The target is a bacterial lysozyme.

Target sequence: MESPNTNNFKKGIAFITSWETLKLKAYDDPAFATIGYGHLIAKRTCRSLKNNKTIIWPVNGITEQEFLNGINEERATEIFVEDLKIFEEGVRNKVTVPLYQYEFDALVSFLFNCGVDVVAPKLFEKLNKGDYSNAALEMDIVKSNNIILKGLVDRRAKERDIFNNNNYVNHK

Starting binder sequence: MSLKEWLRKNLHSFRDIVEFLKEQAKKLSDEAAKELVKIAAEEFKLTKEEREAIEDAVEEVAEELRAQ

In silico complex, binder last:
């Protein structure tokens, strides 16, 4: 029987990946070879990477076979879980108060989408003073290029719902 | 407004730069497209890796058009 934290971790993974485009074959994004849930293979095009005989595989965790032939969703999720560790450590570095797994998962999603070095001083200041409810309101970065994006508004609201209510509602 | 000023005002991310340059490659001669990539690389201070990736992506677009 899995623990409640293991079950929540799996829900957190499903939540974040529900917002990402999955590509099972290597592709350029928009000029860098990429695979899975936005995993960077190399800062060069797929064509350049394929044609370079001096490349030593694996590159950023991707084998030559995987680059050439693609991966399945299980493997894409494995890669994503490994990539997520930087953001998990980012949350651990920024937060000095206890977190339930679902609160942790919401913050990891926030950092994943907004950057591990996101500038959200009010969020972490309030959280580290124990003001969980008012901190959750500060998960409110909804602009790209100074334009409010409805997708970001929706994502932030769903992240706050995980944080406040242990309620994971995936993007459809 | 100069080309460099226009680029700074209208292109805000590496993605914007790449998409713009690939679209221009559909319209420009190979020589003009290469020059535009050089100008953008200098203006946005792109790394060597970034510049080389864009150059290859732009050339790929041009090759695909010639093959049609």
């Amino acid at each position: 029987m899995e623990s409640p934290n293991t079950n929540n971790f799996k829900k957190g993974i499903a939540f974040i990946t529900s917002w990402e485009t999955l590509k099972l074959k290597a592709y350029d994004d928009p000029a860098f070879a990429t695979i899975g849930y936005g995993h960077l293979i190399a800062k060069r095009t797929c064509r350049s990477l394929k044609n370079n005989k001096t490349i030593i595989w694996p590159v950023n965790g991707i084998t030559e076979q995987e680059f050439l032939n693609g991966i399945n969703e299980e493997r894409a999720t494995e890669i994503f879980v490994e990539d997520l560790k930087i953001f998990e450590e980012g949350v651990r570095n920024k937060v000095t108060v206890p977190l339930y797994q679902y609160e942790f998962d919401a913050l990891v999603s926030f950092l994943f989408n907004c950057g591990v070095d996101v500038v959200a001083p009010k969020l972490f200041e309030k959280l580290n003073k124990g003001d969980y409810s008012n901190a959750a309101l500060e998960m409110d970065i909804v602009k790209s290029n100074n334009i409010i994006l409805k997708g970001l508004v929706d994502r932030r609201a769903k992240e706050r719902d995980i944080f406040n209510n242990n309620n994971y509602v995936n993007h459809k | 407004m100069s080309l460099k000023e226009w680029l700074r005002k209208n292109l805000h991310s590496f993605r914007d730069i790449v998409e713009f340059l690939k679209e221009q490659a559909k319209k420009l001669s190979d020589e003009a497209a290469k020059e535009l990539v050089k100008i953008a690389a200098e203006e946005f201070k792109l790394t060597k890796e970034e510049r080389e990736a864009i150059e290859d992506a732009v050339e790929e677009v041009a090759e695909e058009l010639r093959a049609q």

All structures and binding outcomes described here are computed predictions, not measurements.

## Variant 1: position 15

The predicted effect of mutating R to Q at position 15 of the binder is that binding gets weaker. R15, in the second helix, forms a salt bridge with the target's D29 and rests against the neighboring P30. With the neutral Q, the binder cannot be placed reliably on the target, which suggests that the charge pair helps anchor it.

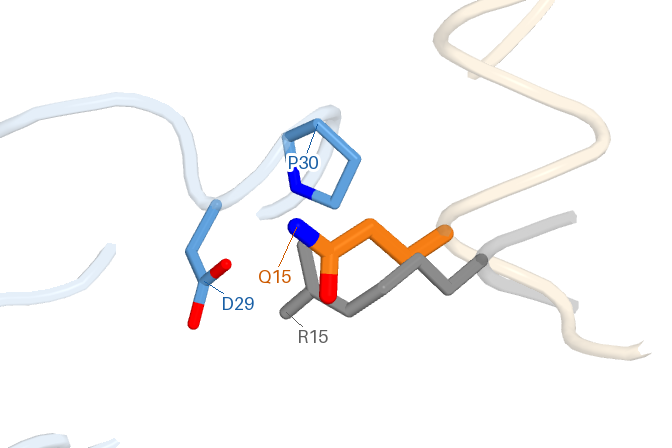
R to Q at position 15 beside target D29 and P30, with the old side chain gray, the new one orange and target residues blue. Each close-up shows one of several predicted models, with close polar atoms joined by dashes; the description keeps to bonds found in a majority of the models.

## Variant 2: position 60

With E to M at position 60, predicted affinity rises. E60, in the binder's fourth helix, lies against target R47 but also brings its negative charge close to target D28. The uncharged, flexible M keeps the R47 contact and probably helps by removing that repulsion. This variant becomes the parent sequence.

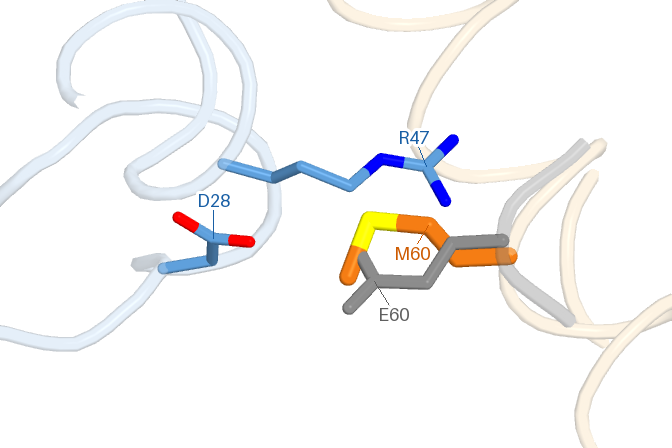
E to M at position 60, with target D28 and R47.

## Variant 3: position 67

The next mutation is A to R at position 67, and predicted affinity stays about the same. Neither side chain makes a lasting contact with the target from this end of the fourth helix, so the added charge has no evident partner. The parent sequence keeps A67.

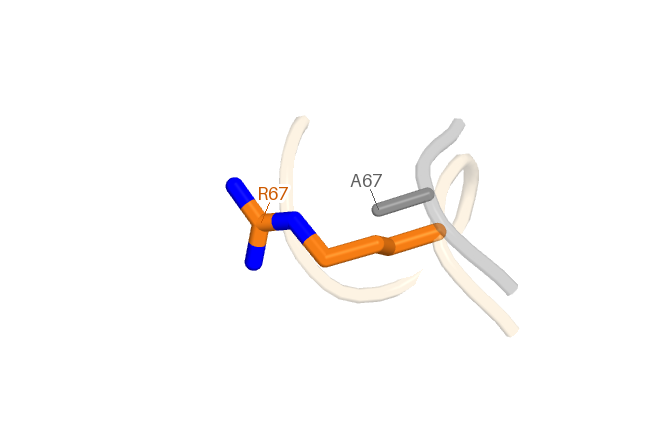
A to R at position 67, with no target residue near enough to draw.

## Variant 4: positions 37 and 60

Given V to A at position 37 and M to E at position 60, the variant is expected to bind less well than the parent sequence. Position 37, in the third helix, stays out of the interface. E60 gains a hydrogen bond to target T45 but again sits near target D28. Meanwhile, binder D56 gives up target T45 and R47 for a hydrogen bond to S48. The restored repulsion is a plausible cause, though A37 may contribute.

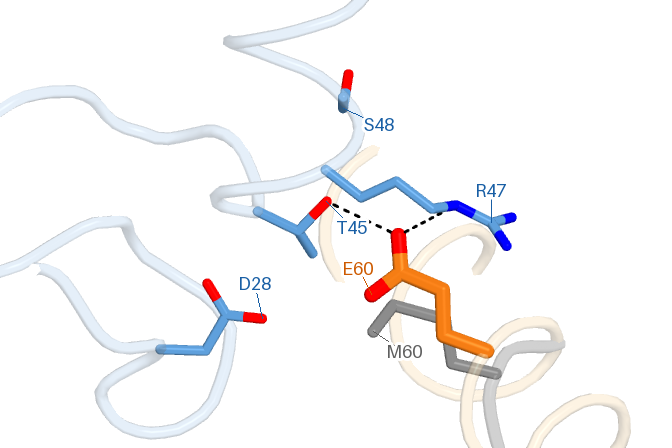
M to E at position 60, with target D28, T45, R47 and S48.

## Variant 5: positions 14 and 49

Mutating F to Y at position 14 and E to K at position 49 points to a large loss of predicted affinity. In the parent sequence, F14 lies against target F32 and E49 grazes target K43. The variant has no reliable placement. The added hydroxyl may suit the nonpolar contact poorly, or K49 may repel K43, but this pair cannot separate the two effects.

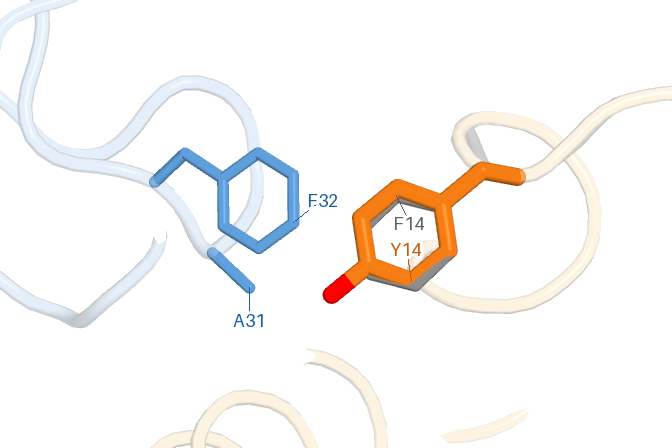
F to Y at position 14, overlaid on the parent's pose, with target A31 and F32.

## Variant 6: position 50

Binding is predicted to weaken with E to K at position 50. Both side chains only brush target F32 from the fourth helix, so the contacts do not explain the loss. Reversing a charge could matter over longer distances, but that is conjecture.

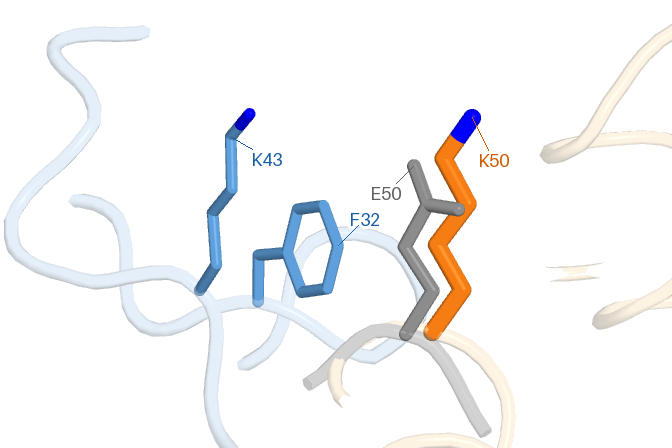
E to K at position 50, with target F32 and K43.

## Variant 7: position 18

With V to L at position 18, predicted affinity falls sharply. V18 sits in the second helix against target P30 and A31, whereas the L variant finds no dependable binding position. Both residues are hydrophobic, so shape is the likely issue: L reaches farther and may not fit the space.

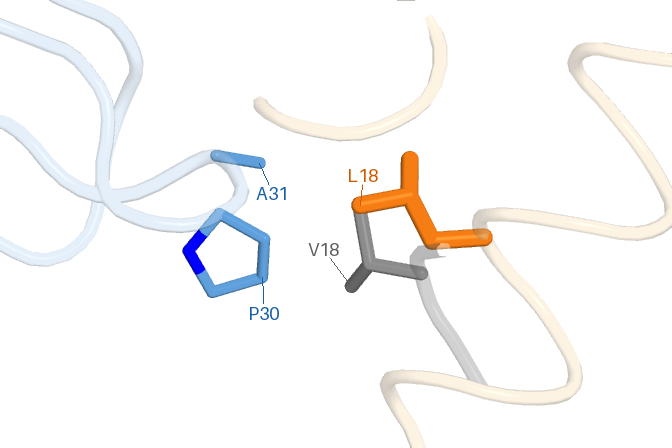
V to L at position 18, with target P30 and A31.

## Variant 8: position 15

Here the mutation is R to K at position 15, and predicted affinity worsens. K still lies against target P30, but the salt bridge with D29 disappears. Positive charge alone seems insufficient, perhaps because reaching D29 takes the length and broad guanidinium group of R.

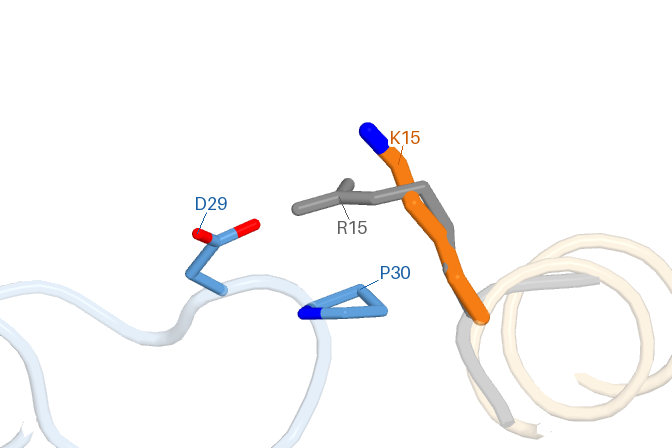
R to K at position 15, with target D29 and P30.

## Variant 9: position 15

Given R to D at position 15, the variant is expected to fall short of the parent sequence in binding. Contact with target P30 survives, but the salt bridge gives way to a negative charge beside target D29. As with Q and K, losing the pairing with D29 is the likely cost, here with repulsion added.

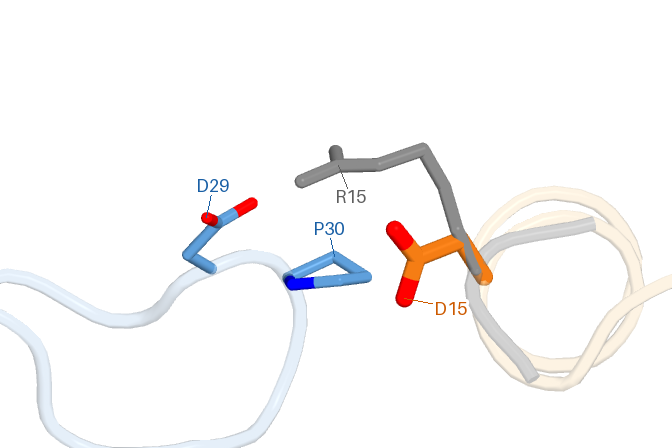
R to D at position 15, with target D29 and P30.

## Variant 10: position 19

Mutating E to I at position 19 appears to leave predicted affinity about where it was. E19, in the second helix, only skims target P30, while I makes fuller contact with it. An extra hydrophobic contact does not always bring a gain, and the parent sequence keeps E19.

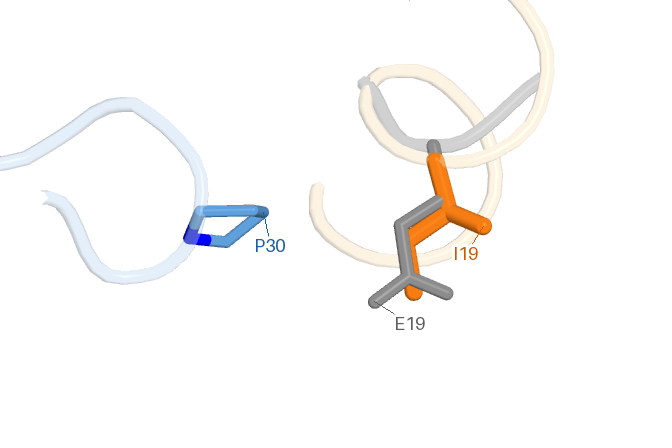
E to I at position 19, with target P30.

## Variant 11: positions 12 and 60

The effect of H to Y at position 12 together with M to E at position 60 is that predicted binding gets weaker. From its loop in the binder, Y12 touches target N145 just as H12 does. E60 keeps its contact with target R47 but returns a negative charge to the vicinity of D28. This fits the earlier results at position 60, although the effect of Y12 alone is unknown.

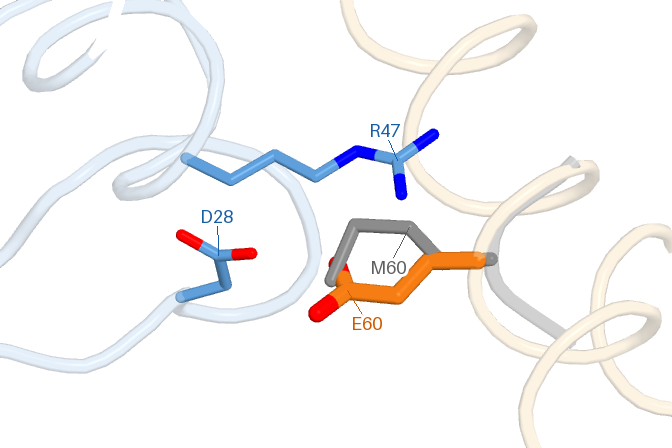
M to E at position 60, with target D28 and R47.

## Variant 12: position 59

With E to Y at position 59, modelled affinity drops steeply. In the parent sequence, E59 reaches from the fourth helix to form a salt bridge with target R47. Y makes no sustained contact with the target. Binder F14 picks up target A31, but this apparently cannot make up for the lost charge pair.

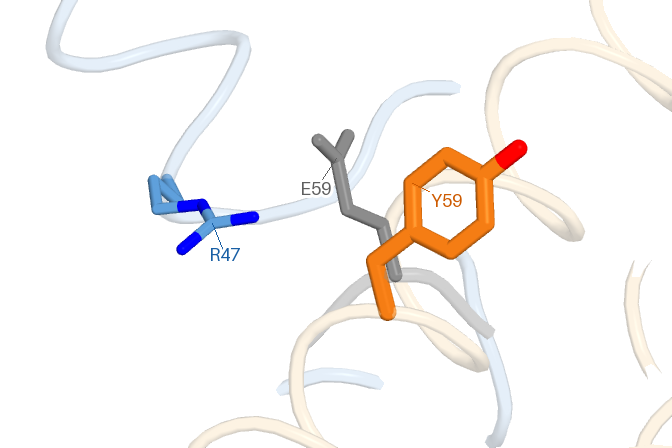
E to Y at position 59, with target R47.

## Variant 13: position 56

Next comes D to Y at position 56, and predicted affinity is much worse. D56, also in the fourth helix, nestles against target T45, hydrogen-bonds to it and forms a salt bridge with R47. With Y, the model cannot settle on a bound arrangement. A bulky, neutral ring probably cannot stand in for a compact carboxylate that serves both partners.

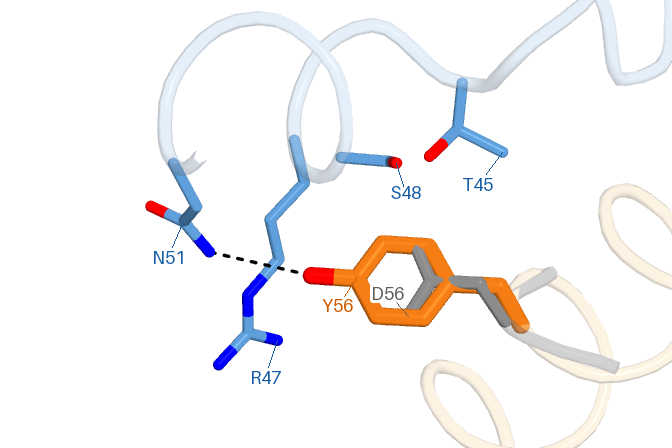
D to Y at position 56, with target T45, R47, S48 and N51.

## Variant 14: positions 47 and 57

Given T to S at position 47 and A to I at position 57, the variant is expected to bind far better than the parent sequence. The binder's position 47 is in a loop and makes no persistent target contact with either residue. In the fourth helix, A57 only just reaches target A31 and T45, while the larger I57 fits against both and against D28. Binder F14 also gains target P30 and A31, and binder A53 gains A31.

Filling spare room with I57 is the likelier explanation, but neither mutation is tested alone. Both are carried into the new parent sequence.

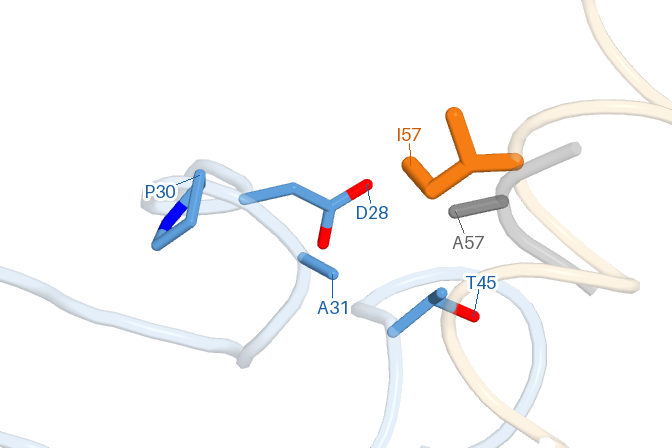
A to I at position 57, with target D28, P30, A31 and T45.

## Variant 15: positions 56 and 59

Mutating D to H at position 56 and E to W at position 59 signals a large loss of predicted affinity. Both original residues form salt bridges with target R47, and D56 also hydrogen-bonds to T45. With rings in their place, the binding position becomes uncertain. The result agrees with the single mutations to Y at these positions, suggesting that R47 needs its acidic partners.

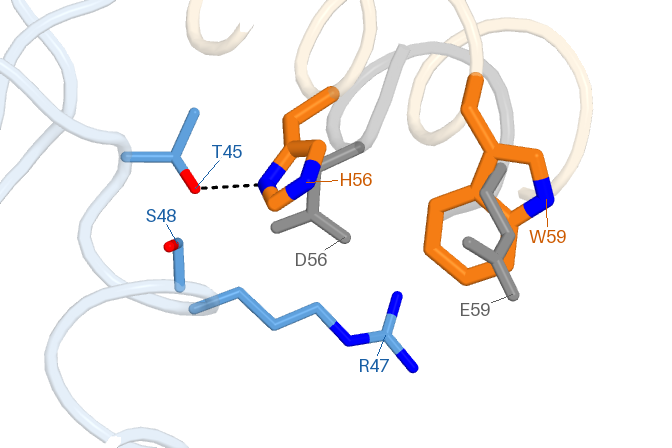
D to H at position 56 and E to W at position 59, with target T45, R47 and S48.

## Variant 16: positions 56 and 63

Binding is predicted to become much weaker with D to W at position 56 and E to W at position 63. E63, farther along the fourth helix, is another salt-bridge partner of target R47. The variant removes its charge along with that of D56 and yields no trustworthy complex. Because replacing D56 alone is already costly, the share due to position 63 is unclear.

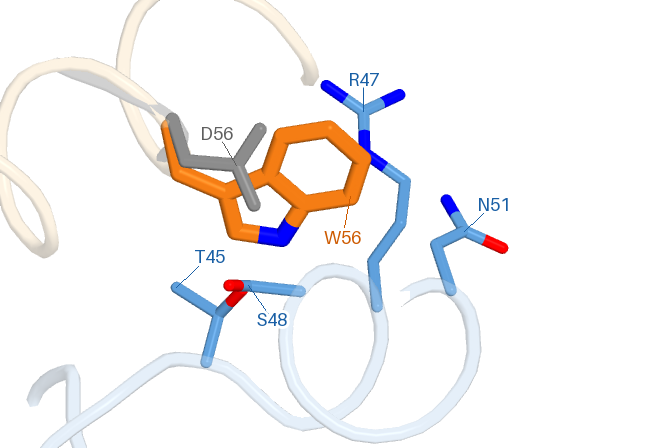
D to W at position 56, overlaid on the parent's pose, with target T45, R47, S48 and N51.

## Variant 17: positions 15 and 50

With R to M at position 15 and E to R at position 50, predicted affinity falls a long way. M15 stays against target P30 but cannot form the salt bridge with D29. R50 touches target F32, as E50 does in the current parent sequence. Elsewhere, binder F14 loses target F32, V18 loses A31 and I57 loses D28, suggesting a looser fit overall. Earlier single mutations at both positions are unfavorable, so either could contribute.

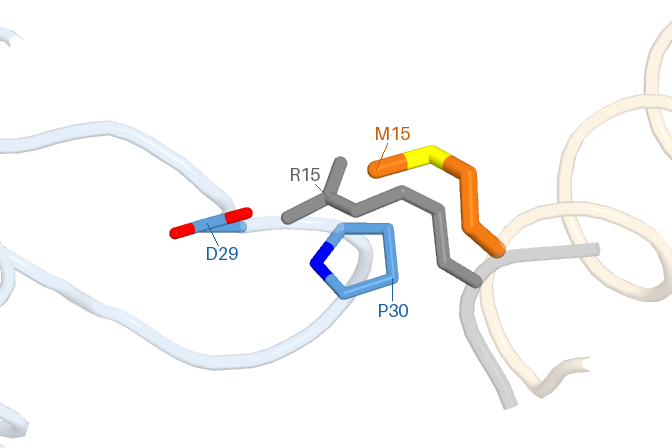
R to M at position 15, with target D29 and P30.

## What the target wants from a binder

The best design is variant 14, which is predicted to bind far better than the start and has a confidently modelled interface. It carries T to S at position 47, A to I at position 57 and E to M at position 60.

Final binder sequence: MSLKEWLRKNLHSFRDIVEFLKEQAKKLSDEAAKELVKIAAEEFKLSKEEREAIEDIVEMVAEELRAQ

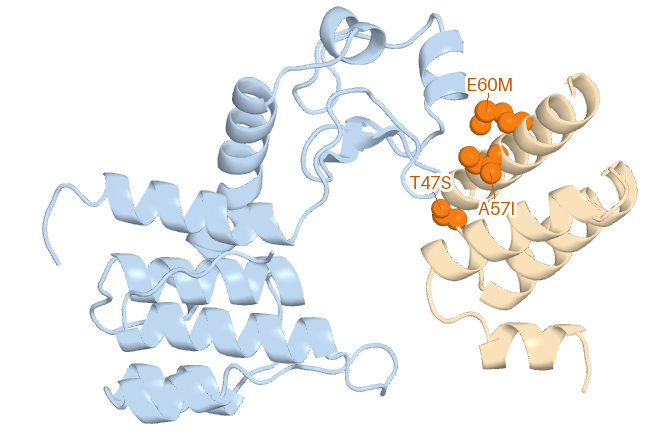
The final complex, with the target pale blue, the binder pale orange and the side chains that differ from the start as orange spheres.

The predictions favor specific charge pairs around a closely fitted nonpolar patch. Target D29 is best served by R at binder position 15, where even K falls short. Target R47 favors the acidic binder residues D56, E59 and E63, with D56 also hydrogen-bonding to target T45. The evidence is clearest for D56 and E59, which are each tested alone.

Against target P30, A31 and F32, the favored design places F14, V18 and A53. Near target D28 and T45, it uses the uncharged I57 and M60. Binder H12, E49 and E50 complete the interface at target N145, K43 and F32 respectively, while the mutations tried at positions 19 and 67 make little difference.

The predictions argue against a negative charge at position 60 beside target D28, aromatic rings in place of the acids facing target R47, and a positive charge at position 50. Added bulk seems to depend on available room: I at position 57 belongs to the best design, whereas L at position 18 is strongly disfavored.